How does a small protein grip a surface that is both oily and charged? This site on a DUF2299 domain-containing protein from Acidilobus mixes hydrophobic strands and a proline-rich loop with acidic and basic side chains. Covering nonpolar surface pays, but stripping water from a charge costs energy unless a partner replaces it.

The target sequence is: MGLKDDVIRWLKEEEIDSEEVPVPPGAPVEWALNATVKAPLKVMIGVQKPKTKVDRLVLSMIVKVAEQHRSALMSMSEKERAKLMNRLLSNVTSLCPSCIIVFQPQLDIPDTIVVSKVIYDDDIGPMSLGESVRTLVNEYAIIVSFFNSEVAKADQGPSTVMHM

The starting design, an 80-residue minibinder, is: SNYPFELLSKEEFDEYSEDEEARAHELEDEKGNKLKVWLAHKNRYRNKKTGEIFSLYFYDDKDAKTGEPAMTVLLILFED

Co-folded model of the target and the binder:
């Protein structure tokens, strides 16, 4: 019984369904799962086992910023926008200081926001996995709430994207 | 800014052209459905707090020629 099967089982114990997704040939990744969290928010979380000297799991959450929100950011002064987006960065960082947090293509007017949490070697287990999933769900909630309340009210806020 | 993730390099692959297979991958899910994806962006970063270097690989679904929402696939790779 390998680590992939353990992770699938641990997710299921949290009532989280997952499916194995194919990895492009030659990528230095052993396997990848797409986990669907349904409550309290619907969030898709990728779980990957990269080929690394020291074992690790990488959990990732991707947010696609809505076009209405991007337009609102573009209409702000550079100073106002920087203040606002640095506040978002501070909020996301405070919840998970160890997370990888990337704004693509840049912080002030992102198209995509990636939040990833790495679980290293000896820390891999059902408790750390469950805590990491909950952390990423909360990160998604912070990001969505921030855009809908601070940037512009929209019919639909930022969305989660499928992670393979 | 206290943003610790320094972009070291990026590669953008503008060739969403149909048959260009050099960066294209044909994948099959557990149900036998076929999916074709292309690597669109490859960004390399340093975490200035830890020194760790990692890359984000973003794949787009190139079979969606109409500009329909593409499924974004993210792989995170580390330099040991």
């Amino acid at each position: 019984m390998g680590l992939k099967d353990d992770v699938i089982r641990w997710l299921k114990e949290e009532e989280i369904d997952s499916e194995e997704v194919p990895v492009p040939p030659g990528a230095p990744v052993e396997w990848a799962l797409n986990a669907t969290v349904k409550a309290p928010l619907k969030v898709m979380i990728g779980v990957q086992k990269p080929k690394t000297k020291v074992d690790r799991l990488v959990l990732s959450m991707i947010v696609k910023v809505a076009e209405q929100h991007r337009s609102a950011l573009m209409s702000m002064s550079e100073k106002e926008r920087a203040k606002l987006m640095n506040r978002l960065l501070s909020n996301v960082t405070s919840l998970c200081p160890s997370c990888i947090i990337v704004f693509q293509p840049q912080l002030d007017i992102p198209d995509t926001i990636v939040v990833s949490k790495v679980i290293y070697d000896d820390d891999i287990g059902p408790m750390s996995l469950g805590e990491s999933v909950r952390t990423l769900v909360n990160e998604y909630a912070i990001i969505v709430s921030f855009f809908n309340s601070e940037v512009a009210k929209a019919d639909q806020g930022p969305s989660t994207v499928m992670h393979m | 800014s206290n943003y610790p993730f320094e972009l070291l390099s990026k590669e953008e692959f503008d060739e969403y052209s149909e048959d260009e297979e050099a960066r294209a991958h044909e994948l099959e899910d557990e149900k036998g459905n076929k999916l074709k994806v292309w690597l669109a962006h490859k960004n390399r970063y340093r975490n200035k707090k830890t020194g760790e270097i990692f890359s984000l690989y973003f794949y787009d679904d190139k079979d969606a020629k109409t500009g329909e929402p593409a499924m974004t696939v993210l792989l995170i790779l580390f330099e040991d």

All structures and outcomes here are a model's predictions, plausible but untested by experiment. Each trial mutates the incumbent, the best binder so far.

## Trial 1: E52Y, L74D

Binder E52 forms a salt bridge with target R56 and a hydrogen bond with target Y120, while binder L74 rests against target I62 and V114. What do E52Y and L74D do?

Prediction: Computed binding goes down sharply, and no reliable pose emerges. Losing a charge pair and putting aspartate against hydrocarbon could both contribute.

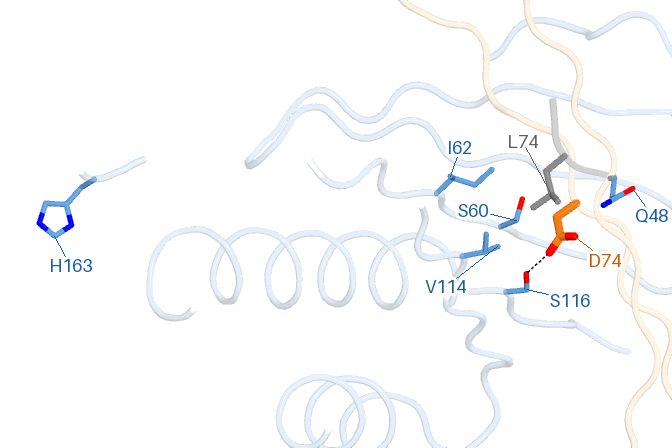
L74D near target I62 and V114, with the old side chain gray, the new one orange and target residues blue. Each close-up shows one of several predicted models, with close polar atoms joined by dashes; the text counts only contacts that most of the models share.

## Trial 2: T72V, I76H

Binder T72 grazes target I62 and V161 through H163. Binder I76 meets target V58 and makes a backbone hydrogen bond to target Q48. How do T72V and I76H fare?

Prediction: The pair badly underperforms in silico. H76 keeps both contacts and adds target I100, but binder D80 loses its hold on target K53. Polar histidine may suit this oily patch poorly.

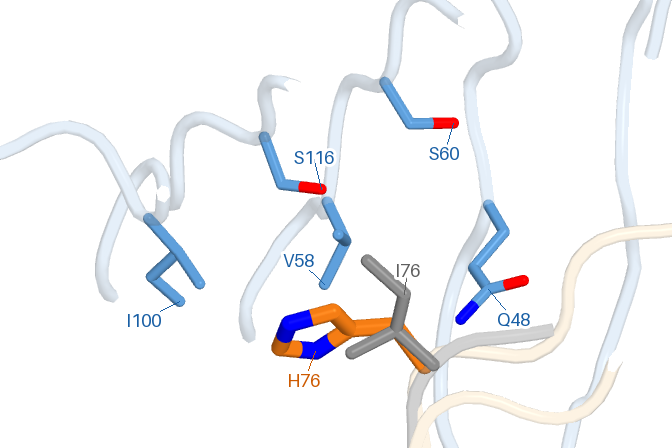
I76H beside target Q48, V58 and I100.

## Trial 3: Y3F, E52W

Binder Y3 lies against target L89 and F103 and hydrogen-bonds to the target backbone at I101 and F103. What if Y3F accompanies E52W, which replaces the partner of target R56?

Prediction: Computed binding goes far down, with no dependable pose. Y3F removes only a hydroxyl, so the lost salt bridge is a natural suspect, though neither mutation is tested alone.

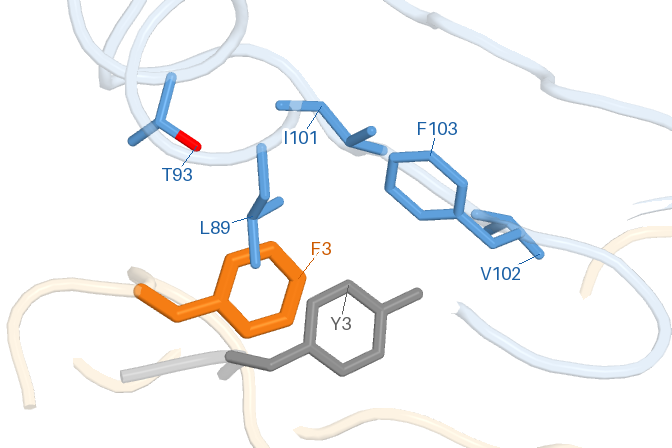
Y3F beside target L89, I101 and F103.

## Trial 4: E30R, M71F, D80S

Binder E30 brushes target E20, and binder M71 contacts target M162. Binder D80 touches target T52 and K53 and pairs with target R56. What follows from E30R, M71F and D80S?

Prediction: This variant underperforms in silico. R30 settles against target E20, but F71 makes only glancing contacts and S80 none that last. Those losses may outweigh any new charge attraction.

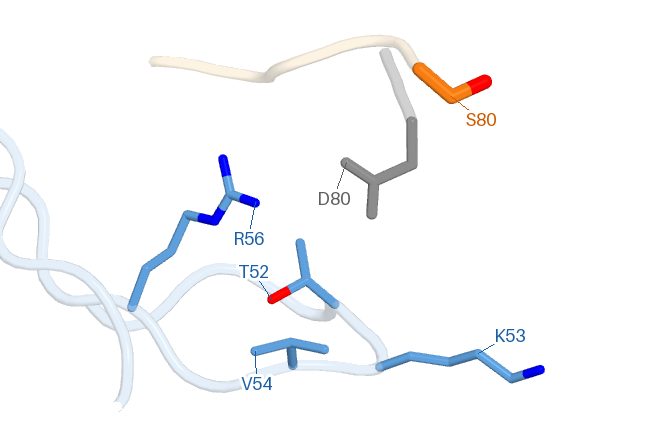
D80S with target T52, K53 and R56.

## Trial 5: E52Q, L75D

Binder L75 sits against target V29. What happens when L75D joins E52Q, opposite target R56?

Prediction: Computed binding goes down steeply, and the binder's placement is uncertain. Glutamine lacks glutamate's charge, while aspartate is probably costly to bury against valine.

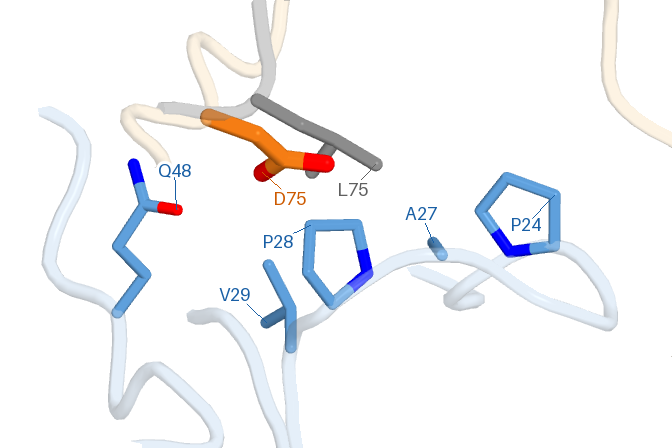
L75D near target P28 and V29.

## Trial 6: Y3D, K31N

Binder Y3 covers target L89 and F103, whereas binder K31 has no regular partner. Where do the loop mutations Y3D and K31N lead?

Prediction: Computed binding goes down. D3 only skims target L89, and N31 remains unengaged. Binder P4 now reaches target L89, but apparently cannot replace the aromatic ring.

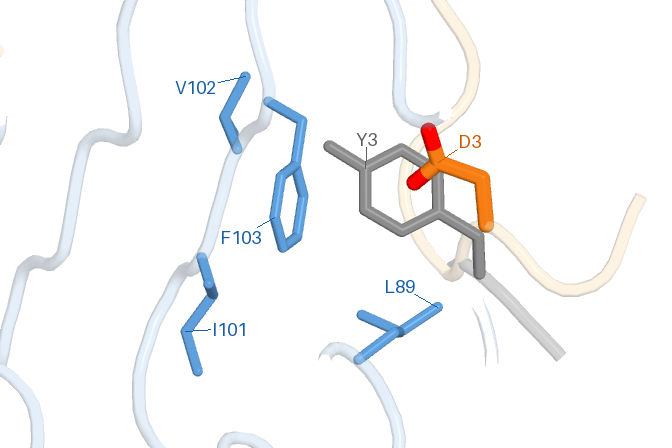
Y3D beside target L89 and F103.

## Trial 7: E30G, E52N

Binder E30 lightly touches target E20, and binder E52 engages target R56 and Y120. How about E30G with E52N?

Prediction: In silico, the variant underperforms by a wide margin and lacks a trustworthy pose. Asparagine cannot form the salt bridge, and glycine may loosen its loop.

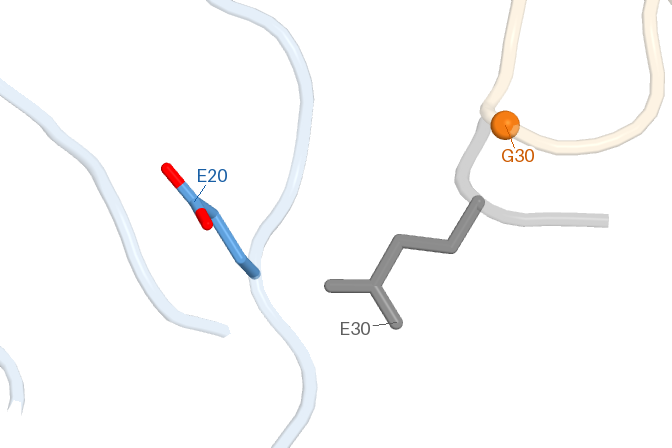
E30G near target E20, with the variant laid onto the incumbent's pose.

## Trial 8: Y45I, Y59L

Binder Y45 leans on target V102, and binder Y59 on target P24. What comes of Y45I and Y59L?

Prediction: Computed binding goes down heavily, leaving no convincing pose. Both replacements are hydrophobic, which suggests that tyrosine's reach, flat face or hydroxyl matters at one or both positions.

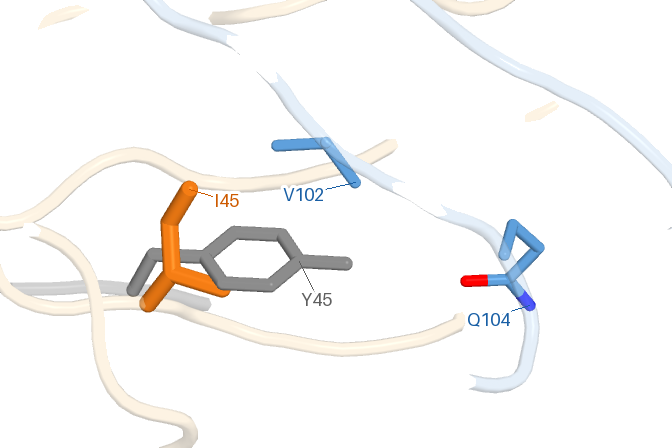
Y45I near target V102 and Q104, overlaid on the incumbent's pose.

## Trial 9: H25V, E28F

On the binder's second strand, H25 contacts target P24 and P25, while E28 grazes target P22. What is the effect of H25V and E28F?

Prediction: The pair greatly underperforms in silico. V25 retains only target P25, and F28 still scarcely reaches target P22. Distant contacts also vanish, including binder F78 with target R56, so the overall fit may be disturbed.

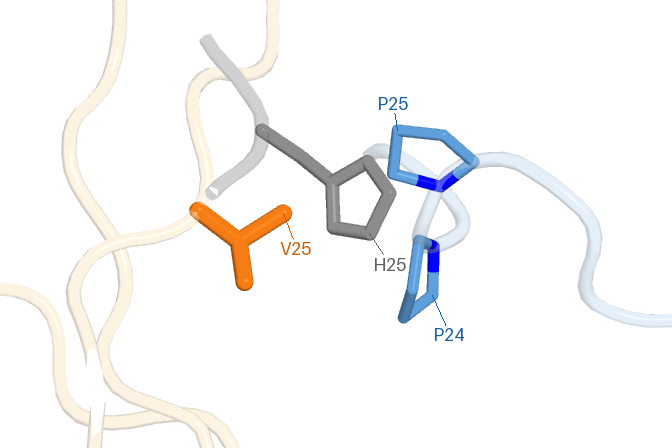
H25V beside target P24 and P25.

## Trial 10: Y3L, D80Y

Near the binder's ends, Y3 holds target L89 and F103, and D80 engages target T52, K53 and R56. How do Y3L and D80Y compare?

Prediction: Computed binding goes down a long way. L3 keeps only target L89, and Y80 only target T52. Shedding hydrogen bonds at both ends, plus a salt bridge, probably outweighs the contacts gained elsewhere.

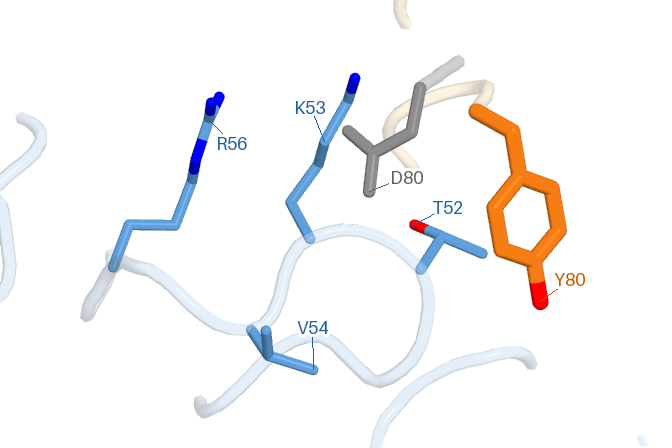
D80Y with target T52, K53 and R56.

## Trial 11: Y45R, F54D, D80E

Binder Y45 and F54 share target V102, with F54 also covering target I100. Binder D80 pairs with target R56. What do Y45R, F54D and D80E bring?

Prediction: The trio underperforms severely in silico, without a credible pose. D80E preserves its charge, so the new charges facing hydrophobic surface seem the likelier cause.

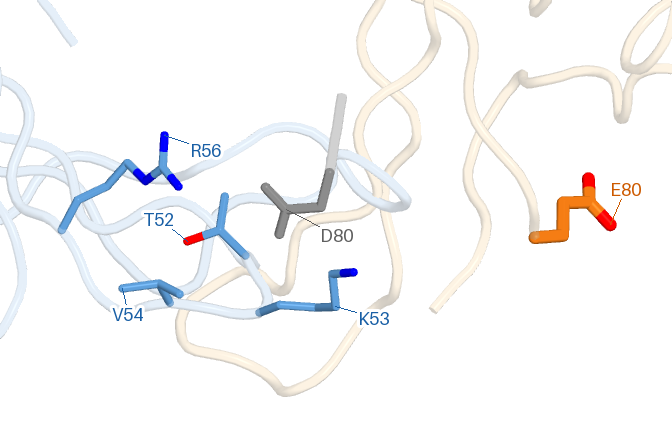
D80E near target K53 and R56, overlaid on the incumbent's pose.

## Trial 12: F54E, T72W

Binder F54 covers target I100 and V102, while binder T72 skims target I62 and the target's tail. What happens with F54E and T72W?

Prediction: Computed binding goes down drastically, and the pose is unresolved. An acid at position 54 is again suspect, although bulky tryptophan could also interfere.

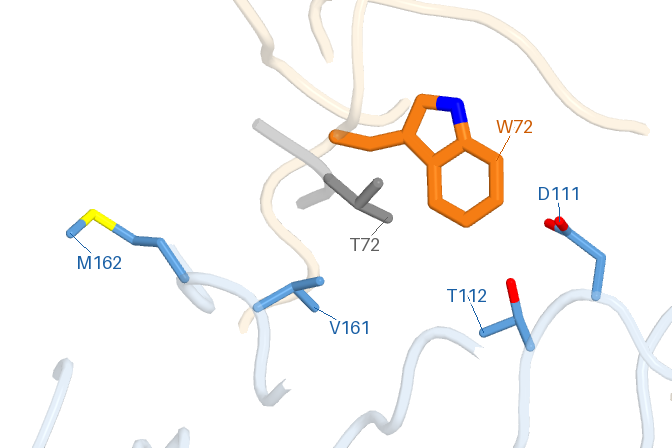
T72W near target T112, V161 and M162, overlaid on the incumbent's pose.

## Trial 13: L27Q, V73L, L75V

Binder L27, V73 and L75 touch target P22, M164 and V29, respectively. How does the design respond to L27Q, V73L and L75V?

Prediction: It outperforms the start in silico and becomes the incumbent, carrying all three mutations. The pose shifts: L73 meets target V23, V75 spans target P28 and V29, and Q27 has no lasting contact. A better fit along the proline-rich loop may be responsible, though no single mutation can claim the credit.

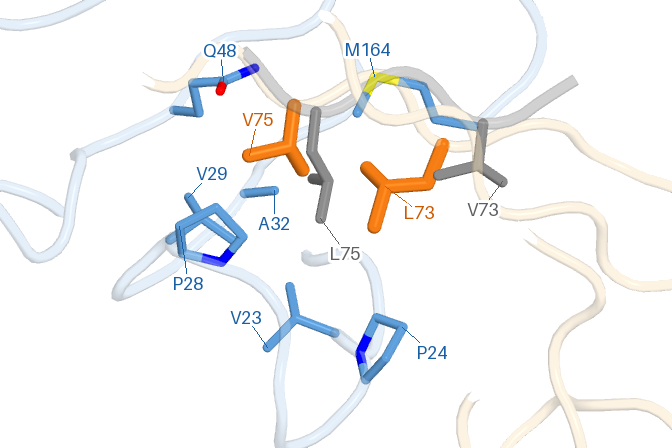
L75V and V73L with target V23, P28, V29 and M164.

## Trial 14: W38Y, Y59V

Binder W38 and Y59 both rest on target P24, and Y59 also reaches target A27. What do W38Y and Y59V change?

Prediction: Computed binding goes down, so the incumbent stays. Y38 has no stable partner, and V59 keeps only target P24. Larger aromatic side chains may reach this loop more easily.

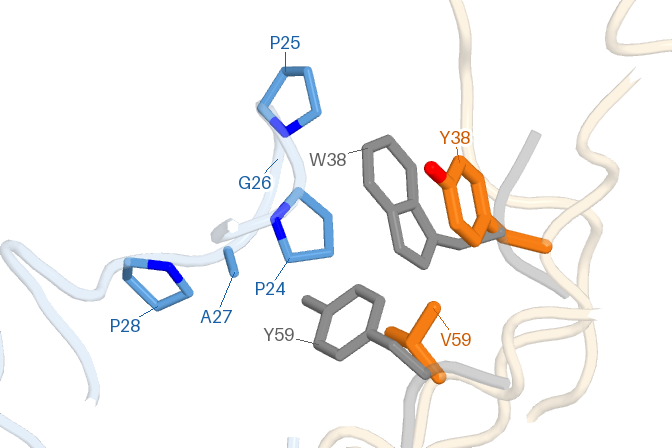
Y59V and W38Y near target P24 and A27.

## Trial 15: L56Q, L77D

Binder L56 contacts target V102 and V114, and binder L77 lies against target P28. Where do L56Q and L77D take the design?

Prediction: Computed binding goes up, and both mutations are kept. Q56 hydrogen-bonds to target Q104, while D77 retains target P28 and hydrogen-bonds to target T52. These polar groups probably fit because each finds a partner.

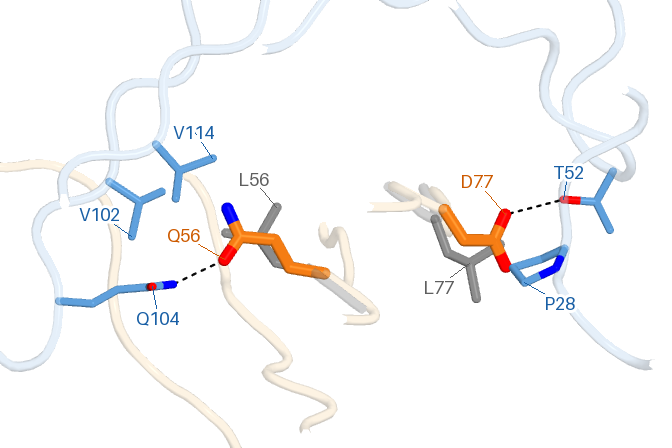
L56Q and L77D with target P28, T52 and Q104.

## Trial 16: Q27L, D61Y

Binder Q27 now brushes target P22, V23 and P24, while binder D61 has no consistent contact. What results from Q27L, which restores leucine, together with D61Y?

Prediction: The pair outperforms the incumbent in silico and is carried forward. L27 nestles against all three loop residues. Y61 contacts target V21 and hydrogen-bonds to the backbone of target P22, and binder K31 gains a salt bridge with target E19. Fuller coverage of the loop is a plausible reason, with either mutation potentially contributing.

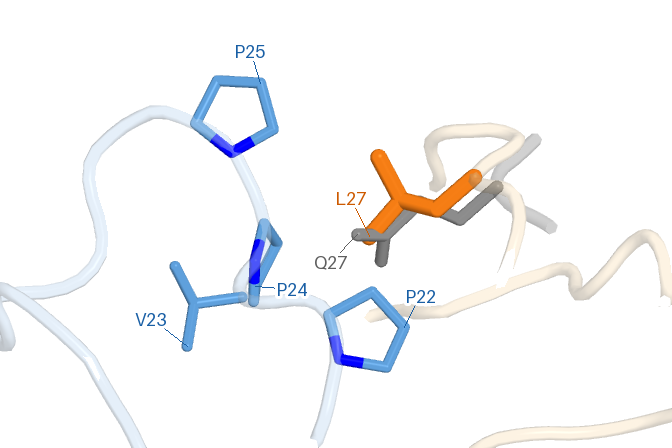
Q27L beside target P22, V23 and P24.

## What this target wants

The best design overall comes from trial 16. It differs from the start by L56Q, D61Y, V73L, L75V and L77D, and far outperforms it in silico.

Its sequence is: SNYPFELLSKEEFDEYSEDEEARAHELEDEKGNKLKVWLAHKNRYRNKKTGEIFSQYFYDYKDAKTGEPAMTLLVIDFED

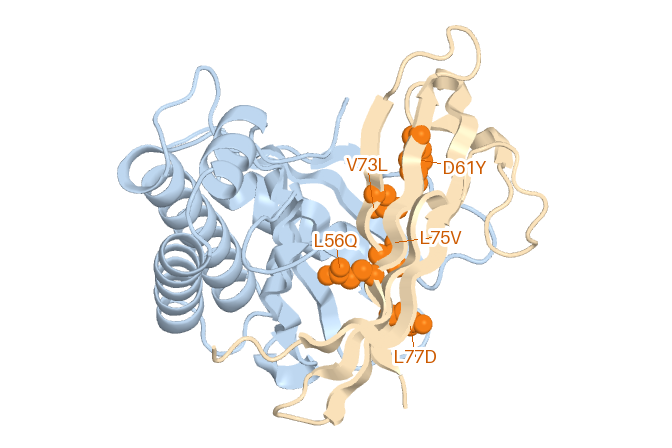
The final complex, with the target pale blue, the binder pale orange and side chains that differ from the start as orange spheres.

The predictions favor aromatic side chains over the target's I100 to F103 strand, supplied by binder Y3, F5, Y45, F54 and F78, with binder L74 covering target I62. Along target V21 to V29, they favor rings at binder positions 25, 59 and 61 and aliphatic side chains at 27, 73 and 75.

Polar residues are favored where they have partners: binder E52 with target R56, binder D80 with target K53, binder Q56 with target Q104, and binder D77 with target T52.

The computed results argue against removing the binder's acids at 52 and 80, shrinking its contacting rings, or placing charges at 54, 74 and 75. Because every trial combines mutations, each of these preferences remains an inference.